The starting design is a nanobody that sits against ammonia monooxygenase, mainly through CDR2 and CDR3. All structures and binding changes described here are computed predictions, not experimental observations.

Target sequence: MPKVNFCNNNKSLLFDCPGCKYPHKVNVEAFEDQPVWQYNGNADSPTISPSIRVKWDEGDDHRQCCCHSFVTDGKIQFLNDCTHALAGQTVELPDWSCL

Starting binder sequence: EVQLVESGGGVVQPGGSLRLSCAASGFTISDYAMYWYRQAAGIERELIARIIEDEPPNYVDSVKGRFTISRDNSENTMYLQMNSLRAEDTGLYYCAKAPLYDGNYGRPDIWGQGTLVTVSS

Computed backbone of the complex, before any changes:
Amino acid sequence: MPKVNFCNNNKSLLFDCPGCKYPHKVNVEAFEDQPVWQYNGNADSPTISPSIRVKWDEGDDHRQCCCHSFVTDGKIQFLNDCTHALAGQTVELPDWSCL
Amino acid sequence: EVQLVESGGGVVQPGGSLRLSCAASGFTISDYAMYWYRQAAGIERELIARIIEDEPPNYVDSVKGRFTISRDNSENTMYLQMNSLRAEDTGLYYCAKAPLYDGNYGRPDIWGQGTLVTVSS
């Protein structure tokens, strides 16, 4: 079962983040002036480099949040600066089509 | 002003059908991740269906084959067709929009007020 899926005319990948509980999208081909990641081409055991960092504000007080990870061979390693419960842990990426 | 308004909830017998609507204003629904959640009494909200950009919809196993998400971009409205309803489908149904980040999606930031679905014999 694939853990990543192409979107944006095959220029981007989607995957479900078990830390955020929401999808992330990364560009794997040039798209505007946005960052581009390298992808090993294996949807069942993806490696995406370099690290992926998503930052956002949450709640009425605009608390700063972060999800920072490495995706290697179908696993996601969360760095300690993540603001979610899986900070510092490595877990298997879920299958994309399974909610 | 960004807003989501659900409608179409009601009381229905087991095995019946309902169609929920989620009318969006202030943004274009096809540009975002759009979700359906439900909340039964005493339980946290659970994601049941999603539609992201032009990708095929995804469903949790408990509704797969019975529920169908769709949207009408000309009406800026998302739908949930619920067939073969069961008592366990009873709950408050919400639609939600996730913000767009640079190459990533975040948590839903805009929610509707919900529409109540009751399945009882």
């Amino acid at each position: 079962m694939p853990k990543v899926n192409f979107c944006n005319n095959n220029k981007s990948l989607l995957f479900d983040c078990p830390g955020c509980k929401y999808p992330h999208k990364v560009n794997v081909e040039a798209f505007e002036d946005q960052p581009v990641w390298q992808y090993n081409g294996n949807a069942d055991s993806p490696t995406i480099s370099p690290s992926i960092r998503v930052k956002w504000d949450e709640g009425d007080d605009h608390r700063q949040c972060c999800c920072h990870s490495f995706v290697t061979d179908g696993k996601i390693q969360f760095l300690n600066d993540c603001t979610h419960a899986l900070a510092g842990q490595t877990v298997e990426l879920p299958d994309w089509s399974c909610l | 002003e960004v807003q989501l308004v659900e409608s179409g909830g009601g009381v229905v017998q087991p095995g019946g059908s309902l169609r929920l609507s989620c009318a969006a204003s202030g943004f274009t629904i096809s540009d975002y991740a759009m979700y359906w959640y439900r909340q039964a009494a005493g339980i946290e909200r659970e994601l049941i269906a999603r539609i992201i950009e032009d990708e095929p919809p995804n469903y949790v196993d408990s509704v797969k084959g019975r529920f169908t998400i769709s949207r009408d971009n000309s009406e800026n409205t998302m739908y949930l067709q619920m067939n073969s309803l069961r008592a366990e489908d009873t709950g408050l149904y919400y639609c939600a929009k996730a913000p767009l980040y640079d190459g990533n999606y975040g948590r839903p930031d805009i929610w509707g007020q919900g529409t109540l679905v009751t399945v009882s014999s």

Numbering is sequential along each chain, not by an antibody scheme. Binder R50, E53 and R107 form salt bridges with target D16, K25 and E58, respectively. Binder Y35, R107 and P108 gather around target Y22, while CDR2 covers target W96 and L99. Each design below mutates the parent, meaning the best binder so far.

## Position 100: histidine

Is L to H at position 100 favourable for binding? It is predicted to be neutral, and the parent stays. Both side chains only graze target K25, so there seems little to gain or lose.

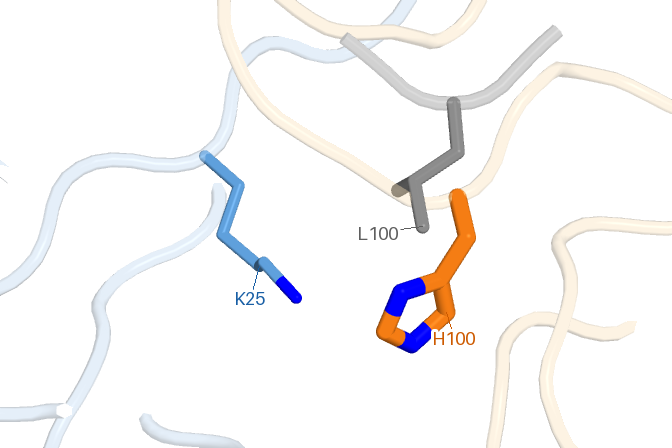
L to H at position 100 beside target K25, with the old side chain gray, the new one orange and the target blue. These views use one predicted model apiece and draw its polar contacts as dashes; a bond that most other predictions lack is treated as absent in the text.

## Position 50: isoleucine

What does R to I at position 50 do to the interaction? It loosens the predicted interaction. Arginine pairs with target D16, hydrogen-bonds to the target W96 backbone and rests against target W96 and L99. Isoleucine can supply neither polar contact, a likely cause, though this design cannot be placed reliably.

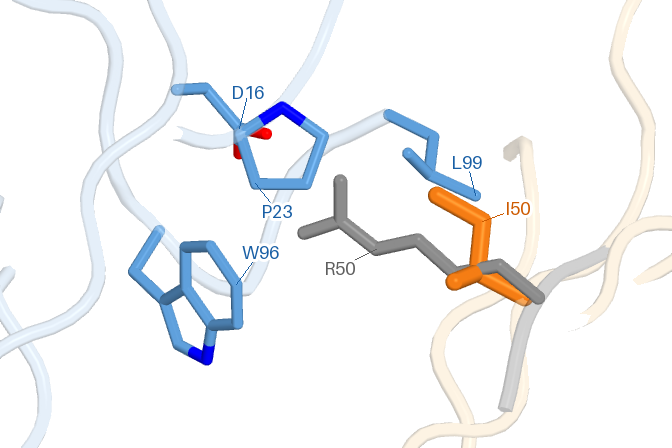
R to I at position 50, overlaid on the parent's pose, with target D16, W96 and L99.

## Position 52: glutamate

What does I to E at position 52 do to affinity? It reduces predicted affinity. Isoleucine lies against target P23 and W96. The mutant's placement is uncertain, but a charge probably suits those largely nonpolar rings poorly.

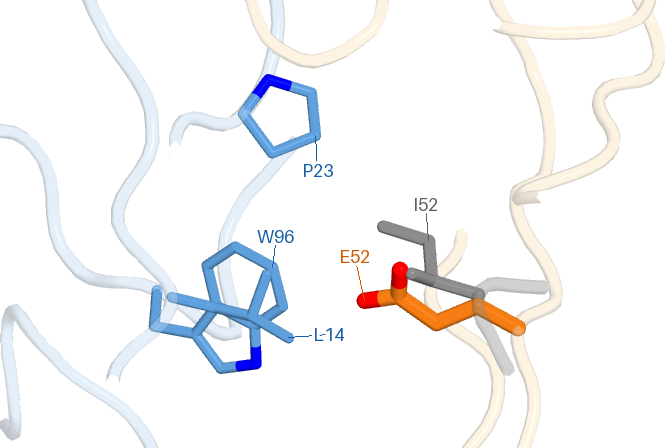
I to E at position 52, overlaid on the parent's pose, with target L14, P23 and W96.

## Position 35: isoleucine

Should I expect Y to I at position 35 to change binding? Yes, the prediction is for the worse. This CDR1 tyrosine leans on target Y22, which the shorter isoleucine may struggle to reach. No dependable structure confirms that explanation.

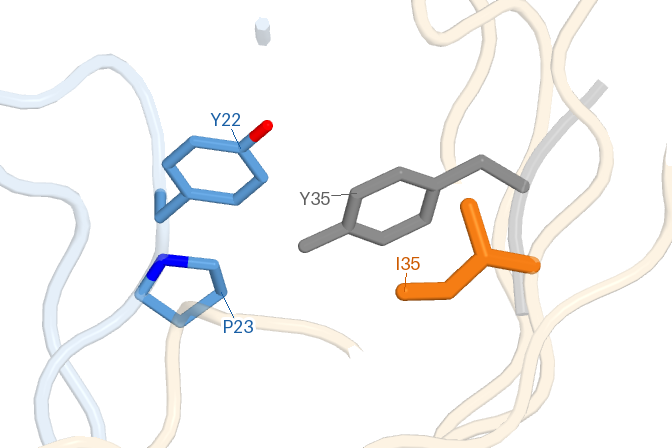
Y to I at position 35, with target Y22 and P23.

## Position 104: tryptophan

Does N to W at position 104 leave binding intact? Yes, predicted binding is essentially untouched, and the parent stays. Asparagine touches target V54, and tryptophan also reaches target W56. Binder Y105 loses contact with target K25, however, which may offset the gain.

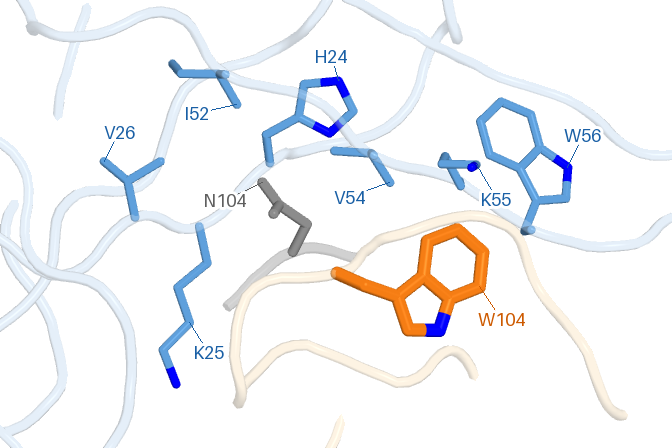
N to W at position 104, with target residues including K25, V54 and W56.

## Position 50: lysine

Could you say whether R to K at position 50 is favourable? It is predicted to be unfavourable, with no clear binding arrangement. Lysine keeps the positive charge, so arginine's flat, branched tip probably matters for engaging target D16 and W96 together.

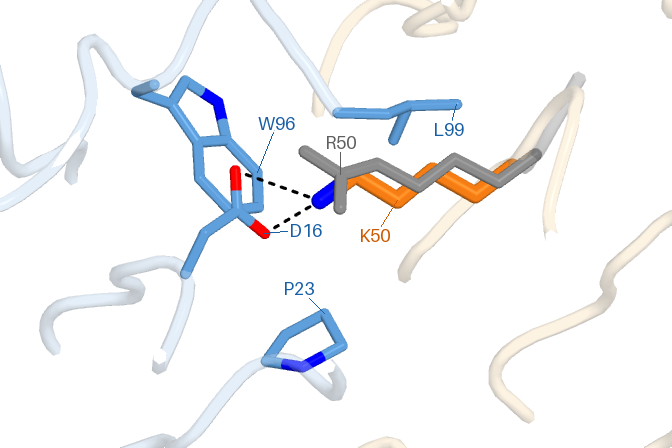
R to K at position 50, with target D16, W96 and L99.

## Position 52: threonine

How does I to T at position 52 affect the interaction? The modelled interaction loosens, and the binder's position becomes uncertain. Threonine is branched like isoleucine but smaller and more polar, so it probably covers target P23 and W96 less well.

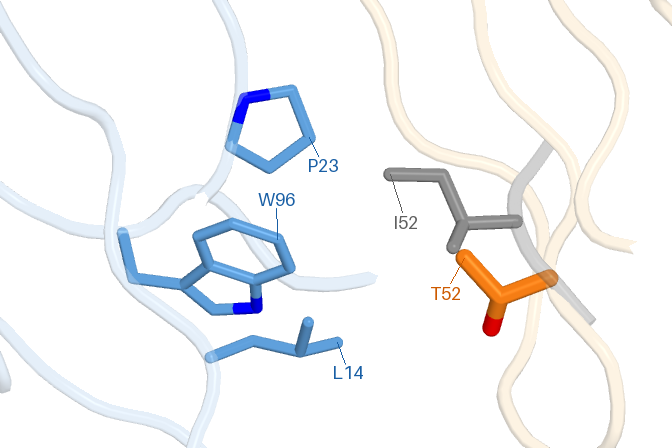
I to T at position 52, with target L14, P23 and W96.

## Position 101: glycine

What happens to affinity with Y to G at position 101? Predicted affinity rises, and this design becomes the parent. Tyrosine only brushes target K55, and glycine scarcely meets target K25. Next door, however, binder L100 gains packing with target P23 and a backbone hydrogen bond to target K25. Binder Y105 trades target K25 for C20, while binder I52 loses target P23. Glycine's flexibility may let CDR3 settle more comfortably.

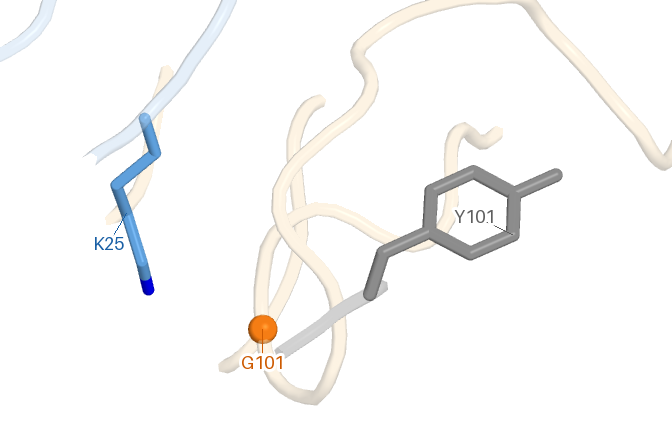
Y to G at position 101, with the old binder overlaid on the new pose beside target K25.

## Position 107: tyrosine

Should I expect R to Y at position 107 to alter binding? Yes, predicted binding is far worse. Arginine lies against target Y22 and E58 and forms a salt bridge with the latter. Losing that charge pairing is a plausible cost, although the mutant's contacts are unresolved.

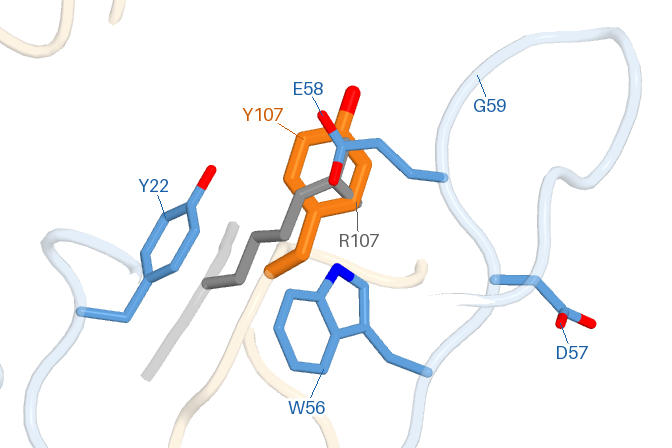
R to Y at position 107, with target Y22, W56 and E58.

## Position 107: isoleucine

Does R to I at position 107 preserve binding? No, it greatly impairs predicted binding and yields no trustworthy pose. Isoleucine lacks the charge to pair with target E58 and may be too short to cover target Y22.

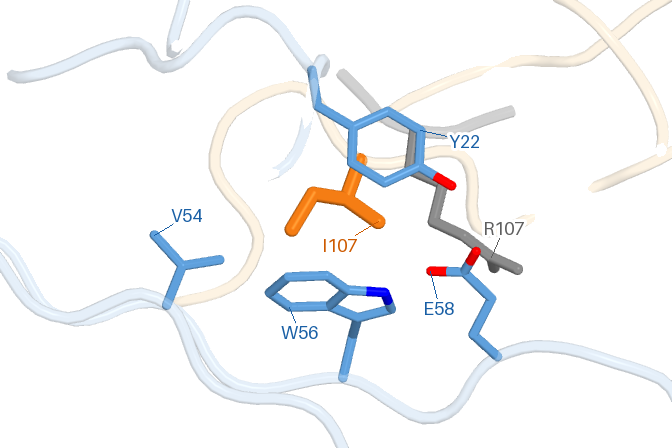
R to I at position 107, with target Y22, V54, W56 and E58.

## Position 50: tryptophan

Is R to W at position 50 a favourable mutation? No, it is predicted to be strongly unfavourable. The binder cannot be positioned with confidence, but a large ring appears no substitute for arginine's salt bridge to target D16, and it may crowd target W96.

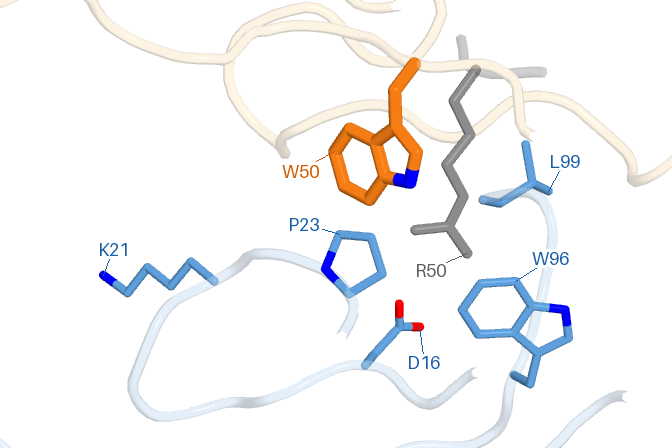
R to W at position 50, with target D16, W96 and L99.

## Position 55: valine

What does E to V at position 55 do to the interaction? It tightens the predicted interaction, and V55 joins G101 in the parent. Glutamate hydrogen-bonds to target N5 and touches target C7, whereas valine nestles against both and against target W96. That nonpolar packing seems to outweigh the lost hydrogen bonds, including those from the backbones of binder L100 and N104 to target K25.

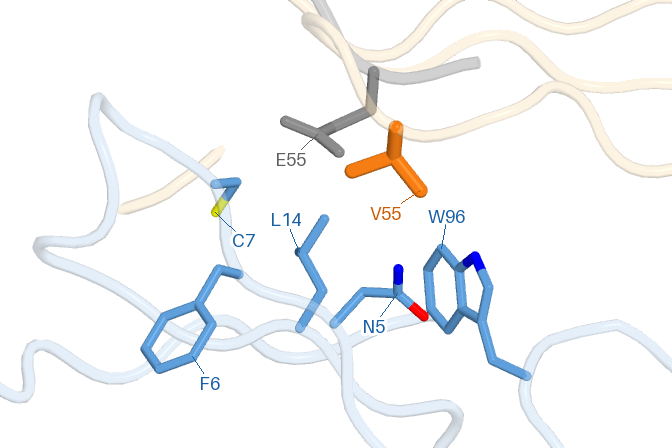
E to V at position 55, with target N5, C7 and W96.

## Position 107: asparagine

How does R to N at position 107 affect affinity? Computed affinity falls. In this parent, arginine rests on target Y22 without the salt bridge. Asparagine keeps that contact and adds a hydrogen bond to it, and CDR2 gains contacts with target P23 and W96. Yet binder P108 leaves target Y22, binder Y105 leaves target V54, and binder R50 loses its bond to the target W96 backbone. Those losses may dominate.

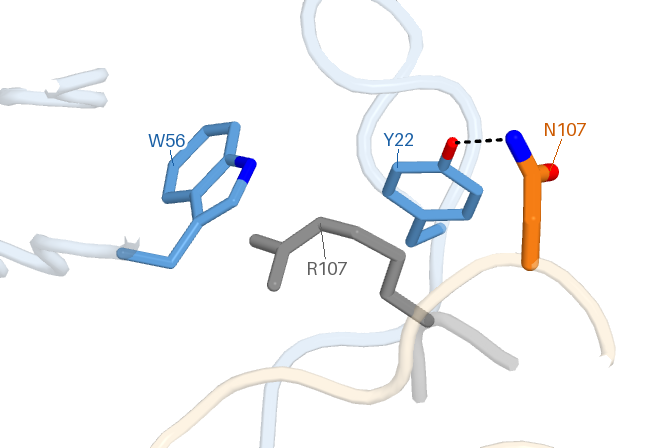
R to N at position 107, with target Y22 and W56.

## Position 58: serine

Should I expect N to S at position 58 to change binding or leave it intact? Predicted binding stays about the same, so asparagine remains. Both residues hydrogen-bond to target W96 and touch target L99. Serine adds a bond to the target W96 backbone and contact with target S97, and nearby binder residues gain contacts too. The contacts do not explain the lack of benefit.

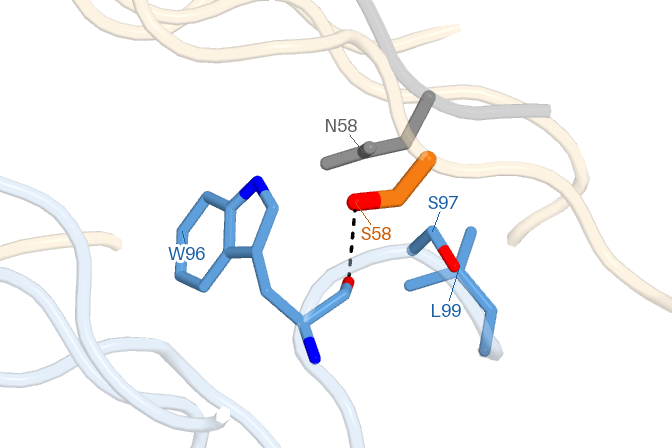
N to S at position 58, with target W96, S97 and L99.

## Position 106: leucine

Does G to L at position 106 leave binding intact? Yes, modelled binding hardly moves, and the parent is kept. Glycine skims target Y22 and P23, while leucine presses against that proline and shares a backbone hydrogen bond with it. Binder N104 also gains bonds to target H24 and K25. There seems to be room here, but no clear reward for filling it.

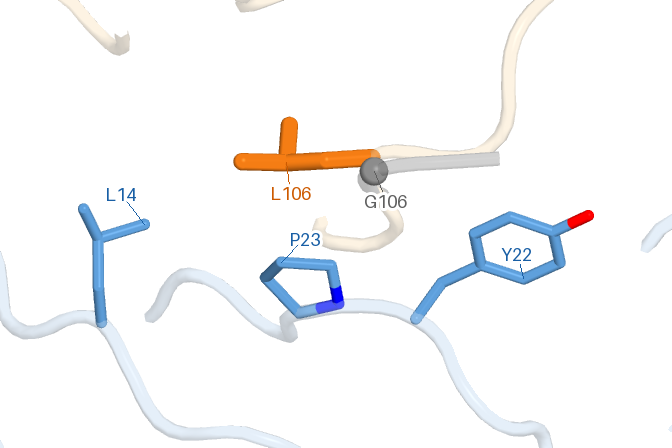
G to L at position 106, with target L14, Y22 and P23.

## Position 107: tyrosine with V55

Is R to Y at position 107 favourable in this parent? No, it is predicted to be unfavourable. Tyrosine keeps arginine's contact with target Y22, and binder I52, N58 and N104 gain contacts. As with asparagine, though, binder Y105 and P108 lose packing and binder R50 loses its bond to the target W96 backbone. Arginine may help hold the wider interface in place.

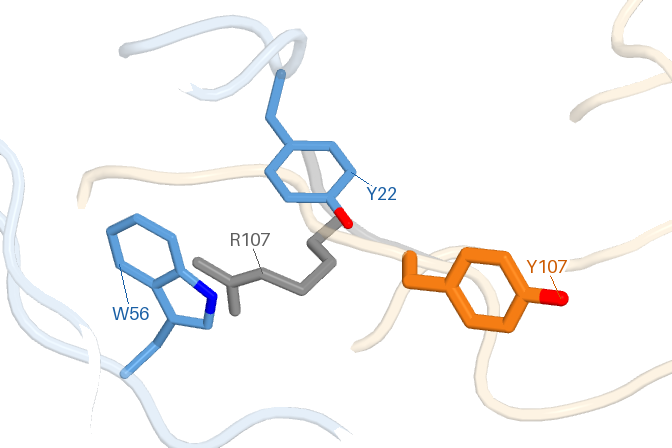
R to Y at position 107, with target Y22 and W56.

## Position 104: phenylalanine

What does N to F at position 104 do to the interaction? It greatly tightens the predicted interaction, and F104 is carried forward. Asparagine has no lasting target contact in this parent, whereas phenylalanine fits among target Y22, H24, V54 and W56. Elsewhere, binder I52, P56 and N58 gain contacts, while binder R50, E53 and Y105 lose some.

Filling this largely aromatic patch probably drives the gain. Tryptophan, neutral earlier, may fit less neatly, but it appears in a different parent, so ring size is not the only possible reason.

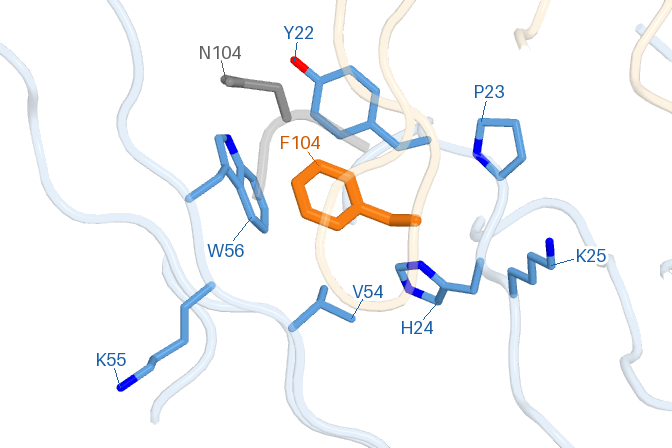
N to F at position 104, with the old binder overlaid on the new pose beside target Y22, H24, V54 and W56.

## Position 50: tryptophan with V55 and F104

What does R to W at position 50 do to affinity now? It sharply reduces predicted affinity, so arginine stays. In the parent it still pairs with target D16 and lies against target W96 and L99. The mutant has no reliable placement, and the improvements elsewhere apparently cannot cover for arginine.

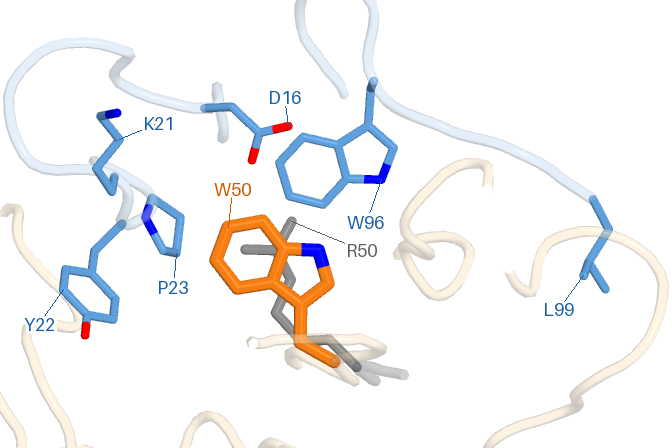
R to W at position 50, with target D16, Y22, W96 and L99.

## What the target wants

The best design combines Y to G at position 101, E to V at position 55 and N to F at position 104. It is predicted to bind far better than the start, with a confidently modelled interface.

Its sequence: EVQLVESGGGVVQPGGSLRLSCAASGFTISDYAMYWYRQAAGIERELIARIIEDVPPNYVDSVKGRFTISRDNSENTMYLQMNSLRAEDTGLYYCAKAPLGDGFYGRPDIWGQGTLVTVSS

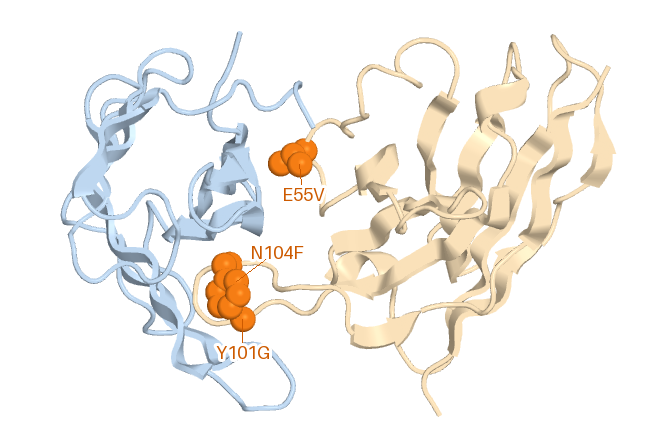
The final complex, with the target pale blue, the binder pale orange and side chains that differ from the start as orange spheres.

The predictions favour arginine at binder positions 50 and 107, facing target D16 and E58, along with binder Y35 against target Y22 and a nonpolar binder I52 beside target P23. Binder E53 pairs with target K25, though its importance is untested. They also favour a compact hydrophobic valine at binder position 55, a phenylalanine at 104 to fill the aromatic patch, and a flexible glycine at 101.

They argue against replacing either arginine, even with lysine at position 50, putting polar or charged side chains at 52, or trading the ring at 35 for isoleucine. The mutations tried at binder positions 58, 100 and 106 make little difference, and extra contacts alone do not ensure better predicted binding.